Scientist: The target is an RNA methyltransferase from a Flavobacteriales bacterium, possibly just one domain of it.

Target sequence: MVKKLIVVLDNIRSHHNVGSVFRSADAFGIEELILGGISPRPPHRDIHKTALGATESVKWSYSEDSRARILALKEEGFKIIAIEQTEQSIPMPRSIGQSDEKLLIILGNEVNGIGPTLIDLSDEVWEIPQFGIKRSLNVSVCAGICMHNILAS

Starting binder, a 67-residue minibinder: DEDERRAFSDAIIRLYDRILDFAERSGDQPRFYGMMVELNDAQNALDDGDFDDAEDALRELERLLDQ

Here is the predicted structure of the unmutated complex.
């Protein structure tokens, strides 16, 4: 049973995507949302438009260096999961194992995904099954699916 | 055209909020996943400027929410 979920947005470009992730973070009750690198931050009109007030209730922080922050959290006992389709990725598990109490998921740039440095430090790499022929999976949709699977299922 | 794009964007925001309200009350993973797929399709269609496809996806999403 997952008791804590941290979500890292690494180099997200879209203010609307950040706000949408805030909204789902509030709905599912994550531990913290970390905005990394070039990711836009509140306050911003376009973030607030999609967050619908969630920036006031969700614990969040900014880190210029996502890698350093993720390594520190790994040392605190978080299992690090990159959400990305790679040769080493597995389908996102339908249920979370009984020993996984602290999880951190990484979501990456809308165009370039998650870079190799963050992939290499991740304990696992998950892909979301059945989004096969679509040109792209929107990062906010991806985040919402992950949060629901981890926290509400 | 810009007004139409804004209207679709606003609809996506409202419908996402409704999906999340549903998900706070239900662990029904297949229904939640289906709603999120339609939301994703609507957003992709809007990004591509295909308003007919965006409307079709949003209409289907509304149908799923009204079940």
């Amino acid at each position: 049973m997952v008791k804590k979920l941290i979500v890292v947005l690494d180099n997200i470009r879209s203010h609307h995507n950040v706000g949408s992730v805030f909204r789902s973070a509030d709905a599912f009750g994550i531990e913290e949302l970390i905005l990394g690198g070039i990711s836009p931050r509140p306050p911003h009109r376009d973030i607030h438009k999609t967050a619908l007030g969630a920036t006031e209730s969700v614990k969040w922080s900014y880190s210029e260096d996502s890698r350093a922050r993720i390594l520190a959290l790994k040392e605190e006992g978080f299992k690090i999961i990159a959400i990305e389709q790679t040769e080493q990725s597995i389908p996102m598990p339908r249920s979370i194992g009984q020993s996984d109490e602290k999880l951190l998921i990484i979501l990456g740039n809308e165009v370039n995904g998650i870079g190799p440095t963050l992939i290499d430090l991740s304990d696992e790499v998950w892909e979301i099954p059945q989004f096969g022929i679509k040109r792209s999976l929107n990062v906010s949709v991806c985040a919402g699916i992950c949060m629901h699977n981890i926290l509400a299922s | 055209d810009e007004d139409e794009r804004r209207a679709f964007s606003d609809a996506i925001i409202r419908l996402y909020d409704r999906i999340l309200d549903f998900a706070e009350r239900s662990g029904d993973q297949p229904r939640f996943y289906g709603m999120m797929v339609e939301l994703n399709d609507a957003q992709n269609a809007l990004d591509d400027g295909d308003f007919d496809d965006a409307e079709d996806a949003l209409r289907e999403l509304e149908r799923l929410l009204d079940q």

Colleague: All the structures and outcomes here are computed predictions, not measurements.

Scientist: The first step edits the binder with S9→D. Is this variant predicted to bind the target more strongly?

Colleague: No, it appears comparable to the starting design, so S9 stays. Neither serine nor aspartate at this spot in the binder's first helix makes a lasting contact with the target, so the added charge seems to have no partner.

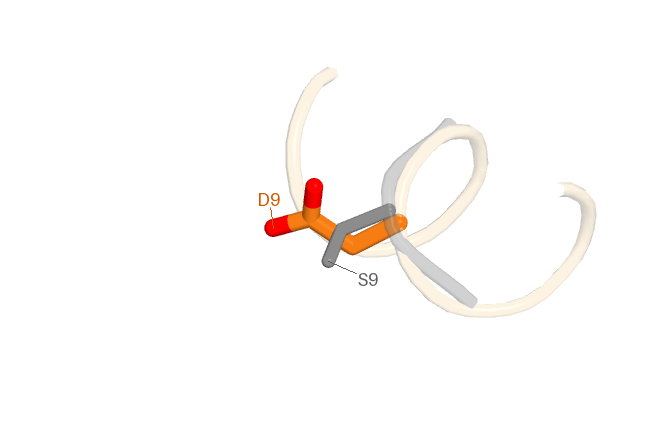
The binder's S9→D edit, with no target residue near enough to draw; close-ups show old side chains in gray, new ones in orange and target residues in blue. Only one of the repeated predictions is pictured each time, with dashes for its possible hydrogen bonds; some don't hold up in repeat predictions, and the text doesn't count them.

Scientist: Does I13→V + L20→W strengthen the binder's predicted hold on the target?

Colleague: No, predicted binding gets far weaker, and the pair is dropped. In the first helix, I13 lies against target K49, T50 and L52, and L20 against target R23, S24, A27 and F28. The variant docks differently, with V13 by target A27 and W20 by target I145 and H148. Tryptophan may be too bulky for the leucine's site, though this step cannot separate the edits.

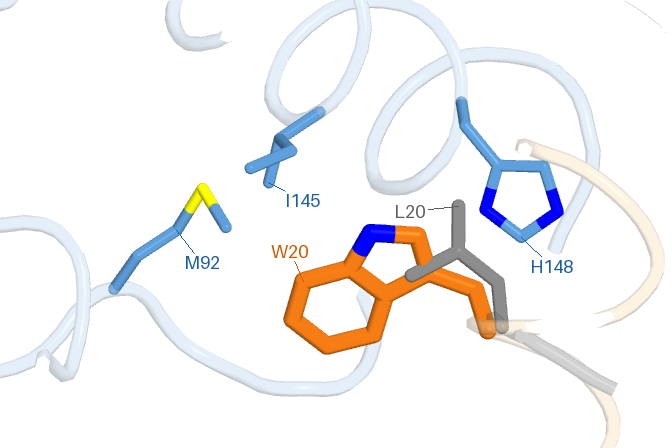
L20→W with target M92, I145 and H148, the old binder laid onto the new pose.

Scientist: Evaluate I13→L: is the predicted binder better, worse or equivalent?

Colleague: Worse in the prediction, so I13 stays. Leucine keeps the contact with target T50 but loses target K49 and L52. The two side chains are equally large and similarly hydrophobic, so shape probably matters: isoleucine branches closer to the backbone and seems to fit this patch better.

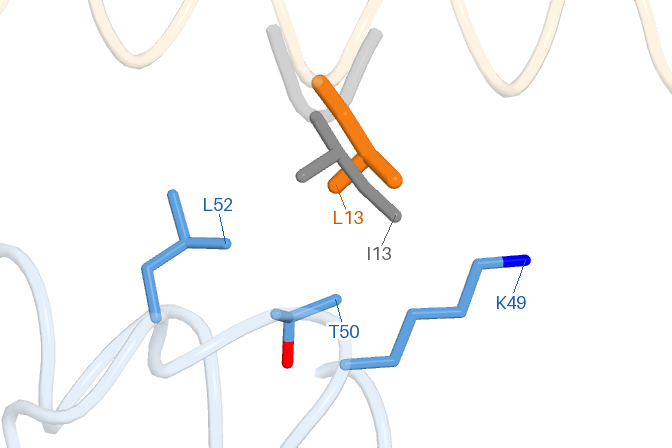
I13→L with target K49, T50 and L52.

Scientist: Would Y16→F + V37→F be expected to bind better or worse than the best design so far?

Colleague: Better, in the model, and both edits are carried forward. F16 rests on target S20 just as the tyrosine does, only without the hydroxyl. In the second helix, V37 has no persistent contact, whereas the longer F37 reaches target R135, L137 and I145. Meanwhile, binder Y33 loses its contact with target F131 and its hydrogen bond to the backbone of target P129. Added nonpolar packing could explain the gain, but neither edit can take the credit alone.

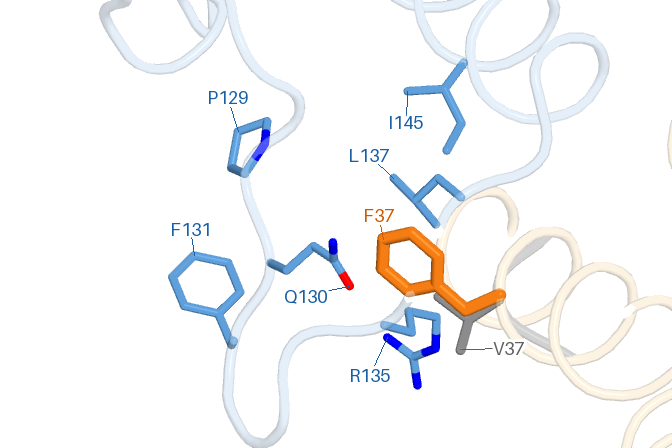
V37→F with target P129, Q130, F131, R135, L137 and I145.

Scientist: Describe the change in predicted affinity from Q29→Y.

Colleague: Predicted affinity rises, and this becomes the best design so far. Q29, early in the second helix, touches target H148 and hydrogen-bonds to target N149. Tyrosine gives up that bond but lies against both residues and also reaches target M92, R94 and I145. Its broad ring probably helps by covering more surface. Elsewhere, binder Y33 regains its hydrogen bond to target P129, the backbone of binder S26 bonds to target H148, and binder F37 meets target I128, although binder M36 loses target G144.

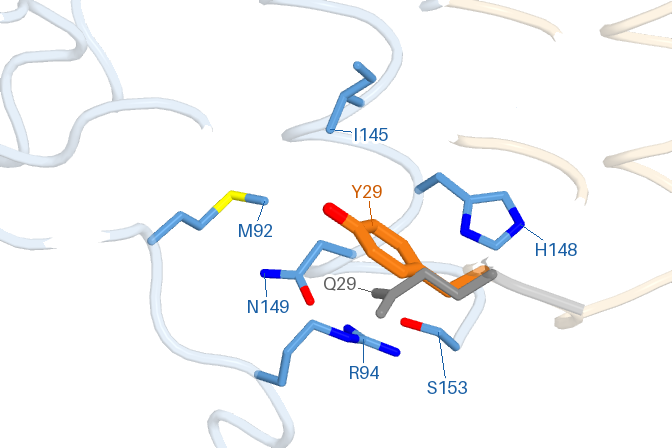
Q29→Y with target M92, R94, I145, H148, N149 and S153.

Scientist: Does D21→R + N44→L bring about stronger predicted binding than the best design so far?

Colleague: No, predicted binding is about level, and neither edit is kept. Binder D21 forms a salt bridge with target R23, which an arginine in its place only grazes. Binder N44 hydrogen-bonds to the backbone of target S136, while leucine simply rests against that residue. Both polar links seem dispensable, unless the new packing offsets a loss.

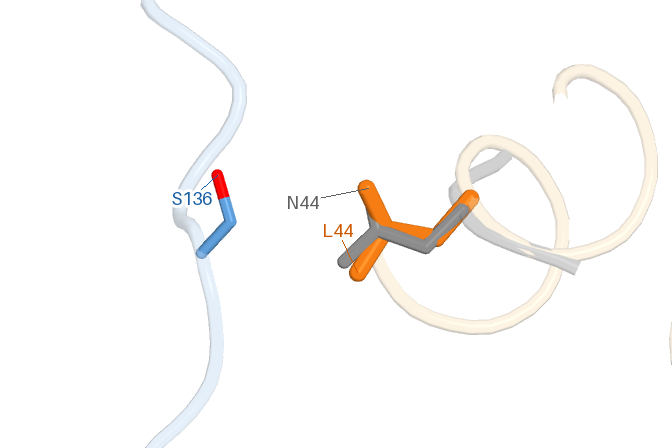
N44→L with target S136.

Scientist: Is the E2→R + N40→S variant predicted to bind more strongly?

Colleague: No, it appears to bind far more weakly, so both are discarded. Binder position 2 has no stable contact either way. N40, in the second helix, hydrogen-bonds to the backbone of target S136 and N138 while touching target L137 and V141. The shorter serine keeps all of that except the S136 bond. Other second-helix residues gain contacts, but the first helix loses some with target R23, S24 and A27. I suspect the asparagine's reach matters, although E2→R is not ruled out.

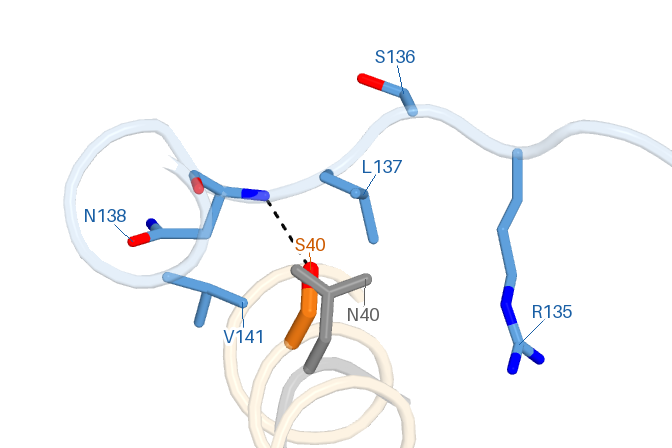
N40→S with target R135, S136, L137, N138 and V141.

Scientist: Does E24→G strengthen the modelled grip on the target?

Colleague: No, modelled binding stays roughly where it is, and E24 remains. This glutamate, late in the first helix, forms a salt bridge with target R23 and touches target A27, and glycine does neither. Binder D17 and D21 also pair with that arginine, which may make E24 redundant.

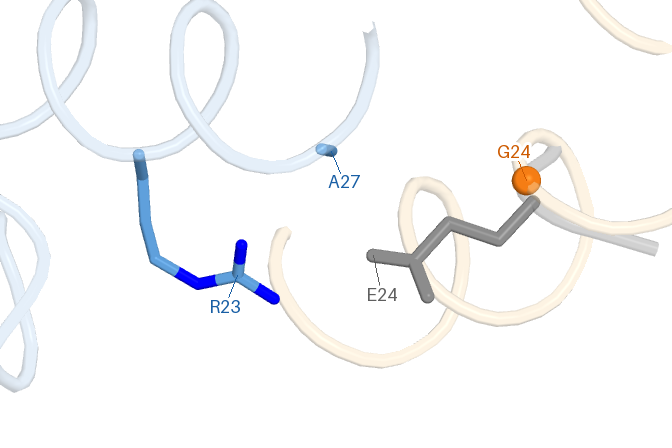
E24→G with target R23 and A27.

Scientist: How does F16→E + D17→F come out in the prediction: better, worse or equivalent?

Colleague: A far worse predicted binder, and it is set aside. In the best design so far, F16 covers target S20, while D17 forms a salt bridge with target R23 and touches target L52. The variant has no reliable docking position, so there are no new contacts to read. Putting a charge in place of the ring, or a ring in place of the charge, could each be responsible.

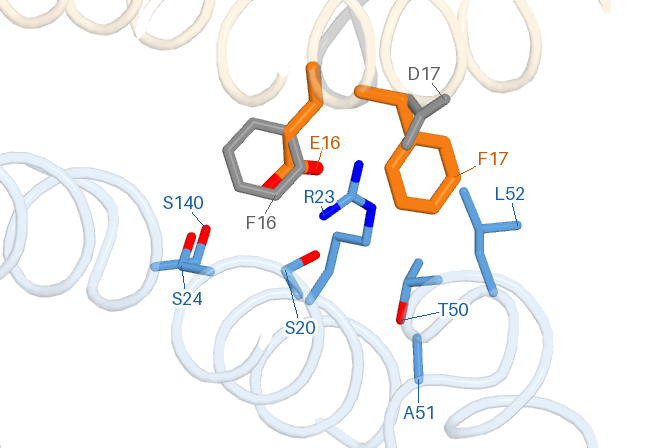
F16→E + D17→F laid onto the earlier design's pose, with target S20, R23, S24, T50, A51, L52 and S140.

Scientist: Would L20→D be expected to bind better or worse than the best design so far?

Colleague: Far worse, by the prediction, so L20 stays. Its contacts with target R23, S24, A27 and F28 give way to a complex that cannot be modelled with confidence. Even with an arginine nearby, this site seems to need nonpolar packing, and burying aspartate would mean stripping water from a charge.

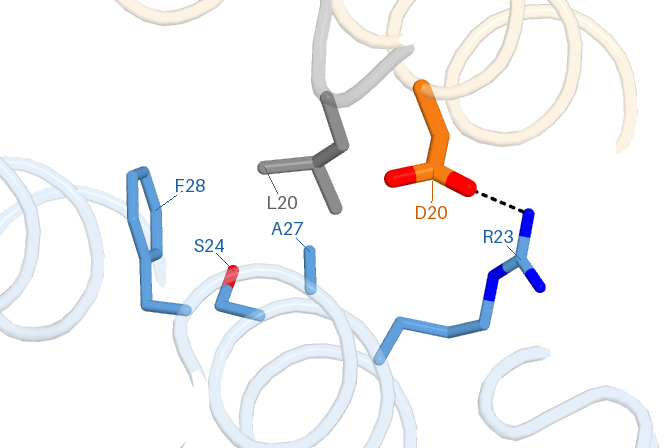
L20→D with target R23, S24, A27 and F28.

Scientist: What happens to predicted affinity with F32→A?

Colleague: Predicted affinity falls steeply, and F32 is retained. From the binder's second helix, its ring sits against target F28, G144, I145 and H148. With alanine, no convincing binding arrangement emerges. A target glycine leaves room for a large side chain to come close, and a methyl group probably leaves that space empty.

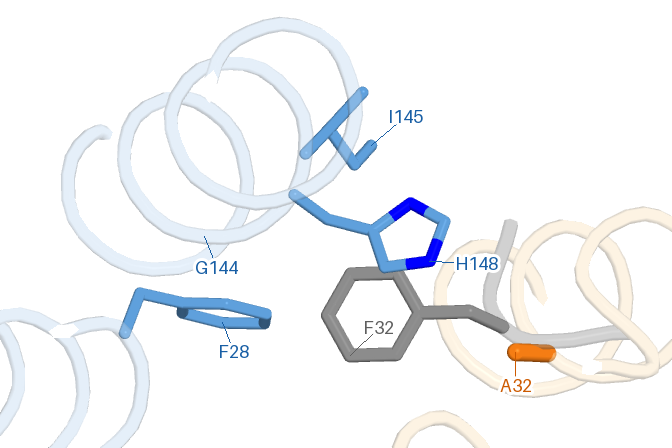
F32→A with target F28, G144, I145 and H148.

Scientist: Does D28→S + F37→S give stronger predicted binding than the best design so far?

Colleague: No, predicted binding about matches it, so the edits are not adopted. Binder position 28, in the loop between the helices, only brushes target H148 with either residue. F37 contacts target I128, Q130, R135, L137 and I145, whereas serine just skims R135. Binder D21, E24 and S26 lose contacts too. The contacts don't explain why so much loss costs so little. Unless D28→S compensates, F37 matters less than it looks, so we should not assume it drives the gain from Y16→F + V37→F.

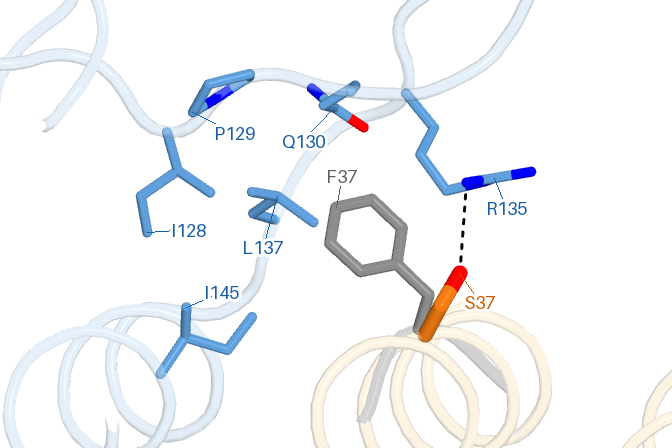
F37→S with target I128, P129, Q130, R135, L137 and I145.

Scientist: Is the L20→F variant predicted to bind more strongly?

Colleague: No, it appears to bind much more weakly, and leucine is kept. The binder docks differently, with F20 against target I145, H148 and N149 instead of target R23, S24, A27 and F28. This resembles the shift in the variant carrying W20, now from a single edit. Being hydrophobic is apparently not enough, and an aromatic ring may simply not fit.

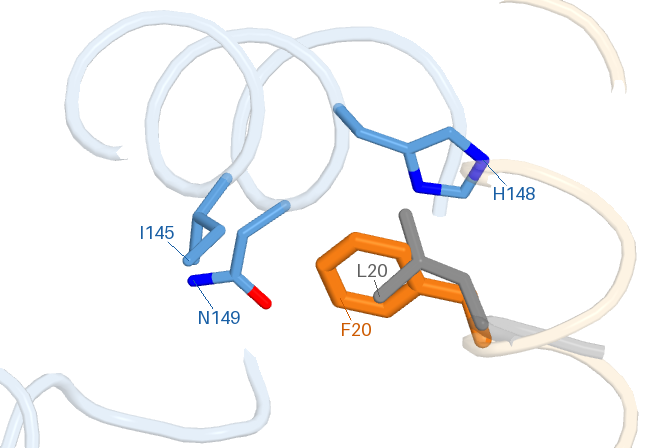
L20→F with target I145, H148 and N149, the old binder laid onto the new pose.

Scientist: Does A23→V strengthen the binder's computed hold?

Colleague: No, computed binding gets far weaker, so A23 stays. This alanine, late in the first helix, sits against target F28. Valine keeps that contact and adds target H148, but binder L20 loses target S24, binder D21 loses its salt bridge to target R23, and binder S26 loses its backbone hydrogen bond to target H148. The extra bulk seems to wedge the neighboring residues away.

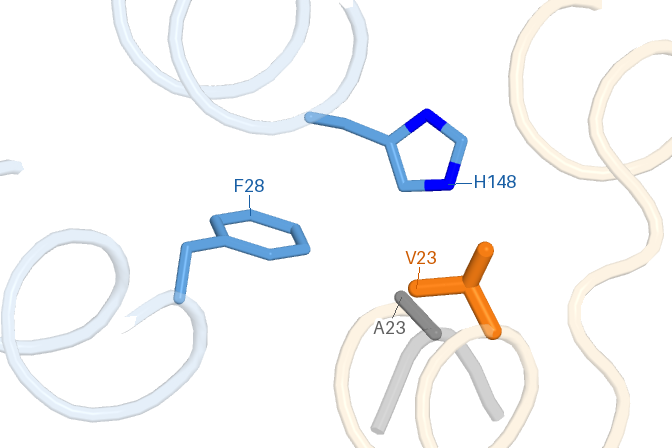
A23→V with target F28 and H148.

Scientist: Evaluate F16→L: better, worse or equivalent in the model?

Colleague: A much worse binder in the model, so F16 remains. Leucine still touches target S20, and the contact that disappears is a distant one, binder D41 resting on target R135. That hardly explains so large a drop. Since tyrosine and phenylalanine both serve here, a flat aromatic ring may fill the space or support the helices in a way leucine cannot.

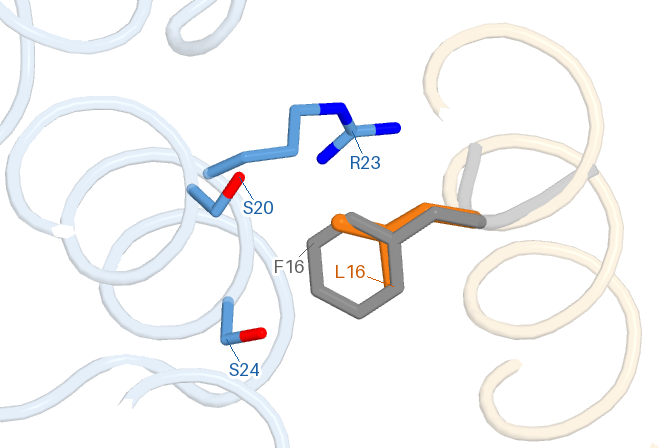
F16→L with target S20, R23 and S24.

Scientist: Would L20→K + Y33→H be predicted to do better or worse than the best design so far?

Colleague: Far worse in predicted binding, and neither is carried forward. L20 normally fills its site by target A27 and F28, while Y33 hydrogen-bonds to the backbone of target P129 and lies against target F131 and I145. The model cannot place this variant with any certainty. Lysine brings a positive charge near target R23, and histidine lacks tyrosine's reach. The other position 20 results make lysine a suspect, leaving histidine's effect unknown.

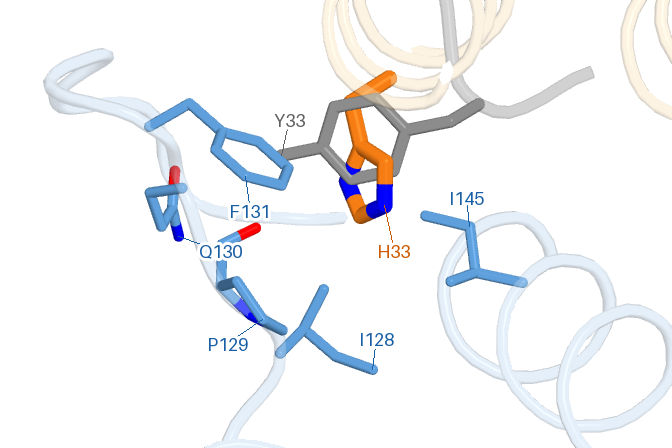
Y33→H with target I128, P129, Q130, F131 and I145.

Scientist: Describe the change in predicted affinity from A23→I.

Colleague: Predicted affinity drops sharply, and alanine stays. Like valine, isoleucine adds target H148 to the contact with target F28. Binder Y33 gains target I128, but binder L20 loses target S24 and A27, and the salt bridge from binder D21 to target R23 breaks. Both branched replacements disturb the same neighbors, suggesting there is room only for something small.

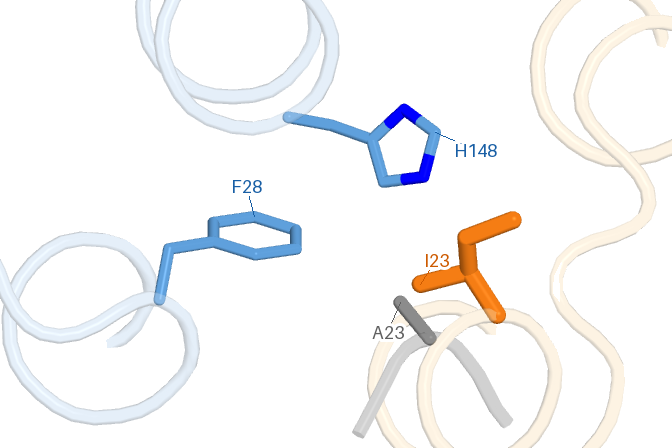
A23→I with target F28 and H148.

Scientist: Does F32→W + D41→T bring about stronger predicted binding?

Colleague: No, predicted binding weakens greatly, and both are dropped. No dependable docking replaces F32's fit against target F28, G144, I145 and H148, or binder D41's salt bridge with target R135. Tryptophan may overfill its site, and threonine removes a complementary charge, but their effects cannot be separated.

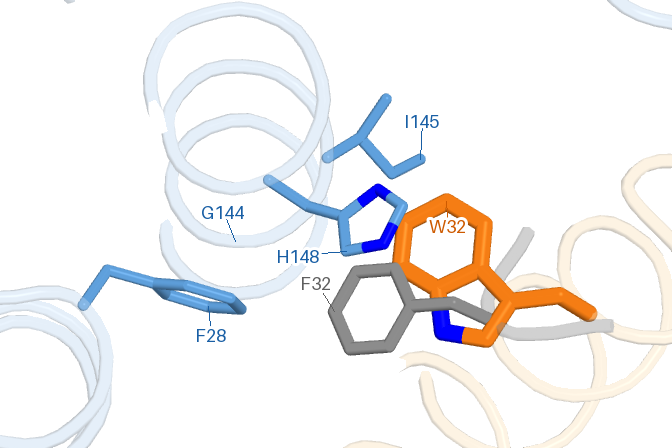
F32→W with target F28, G144, I145 and H148.

Scientist: Which design comes out best overall?

Colleague: The one carrying Y16→F + Q29→Y + V37→F. It is predicted to bind far better than the starting design, with a confidently modelled interface.

Its sequence is: DEDERRAFSDAIIRLFDRILDFAERSGDYPRFYGMMFELNDAQNALDDGDFDDAEDALRELERLLDQ

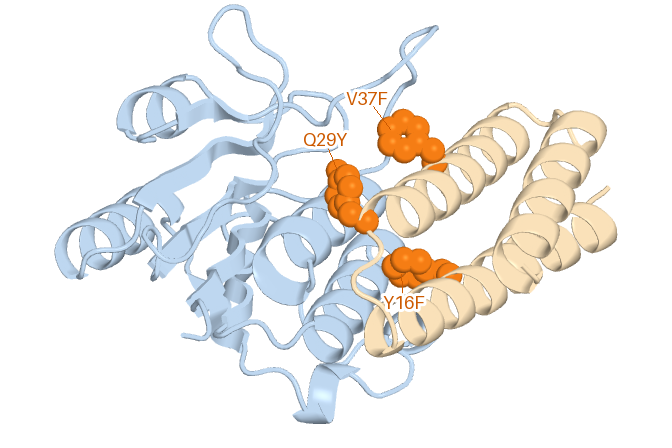
The whole final complex, with the target in pale blue, the binder in pale orange and side chains that differ from the start as orange spheres.

Scientist: So what does this target want from a binder?

Colleague: The predictions favor a closely fitted nonpolar core around target F28, G144 and I145. On the binder, that means leucine at 20, a small alanine at 23 and phenylalanine at 32. They also favor isoleucine at 13 by target K49 and T50, an aromatic ring at 16 over target S20, and tyrosine at 29 reaching toward target M92 and R94.

Binder N40, bonding to the target's backbone at S136 and N138, looks worth keeping, as do binder D17, Y33 and D41, though each is changed only alongside another edit. Binder positions 9 and 24 tolerate the edits tried, and 21, 28, 37 and 44 appear tolerant in pairs.

The predictions argue against charge or aromatic bulk at binder position 20, branched side chains at 23, leucine at 13 or 16, and shrinking F32. For this target, the shape of the core seems to count for more than extra contacts around its edge.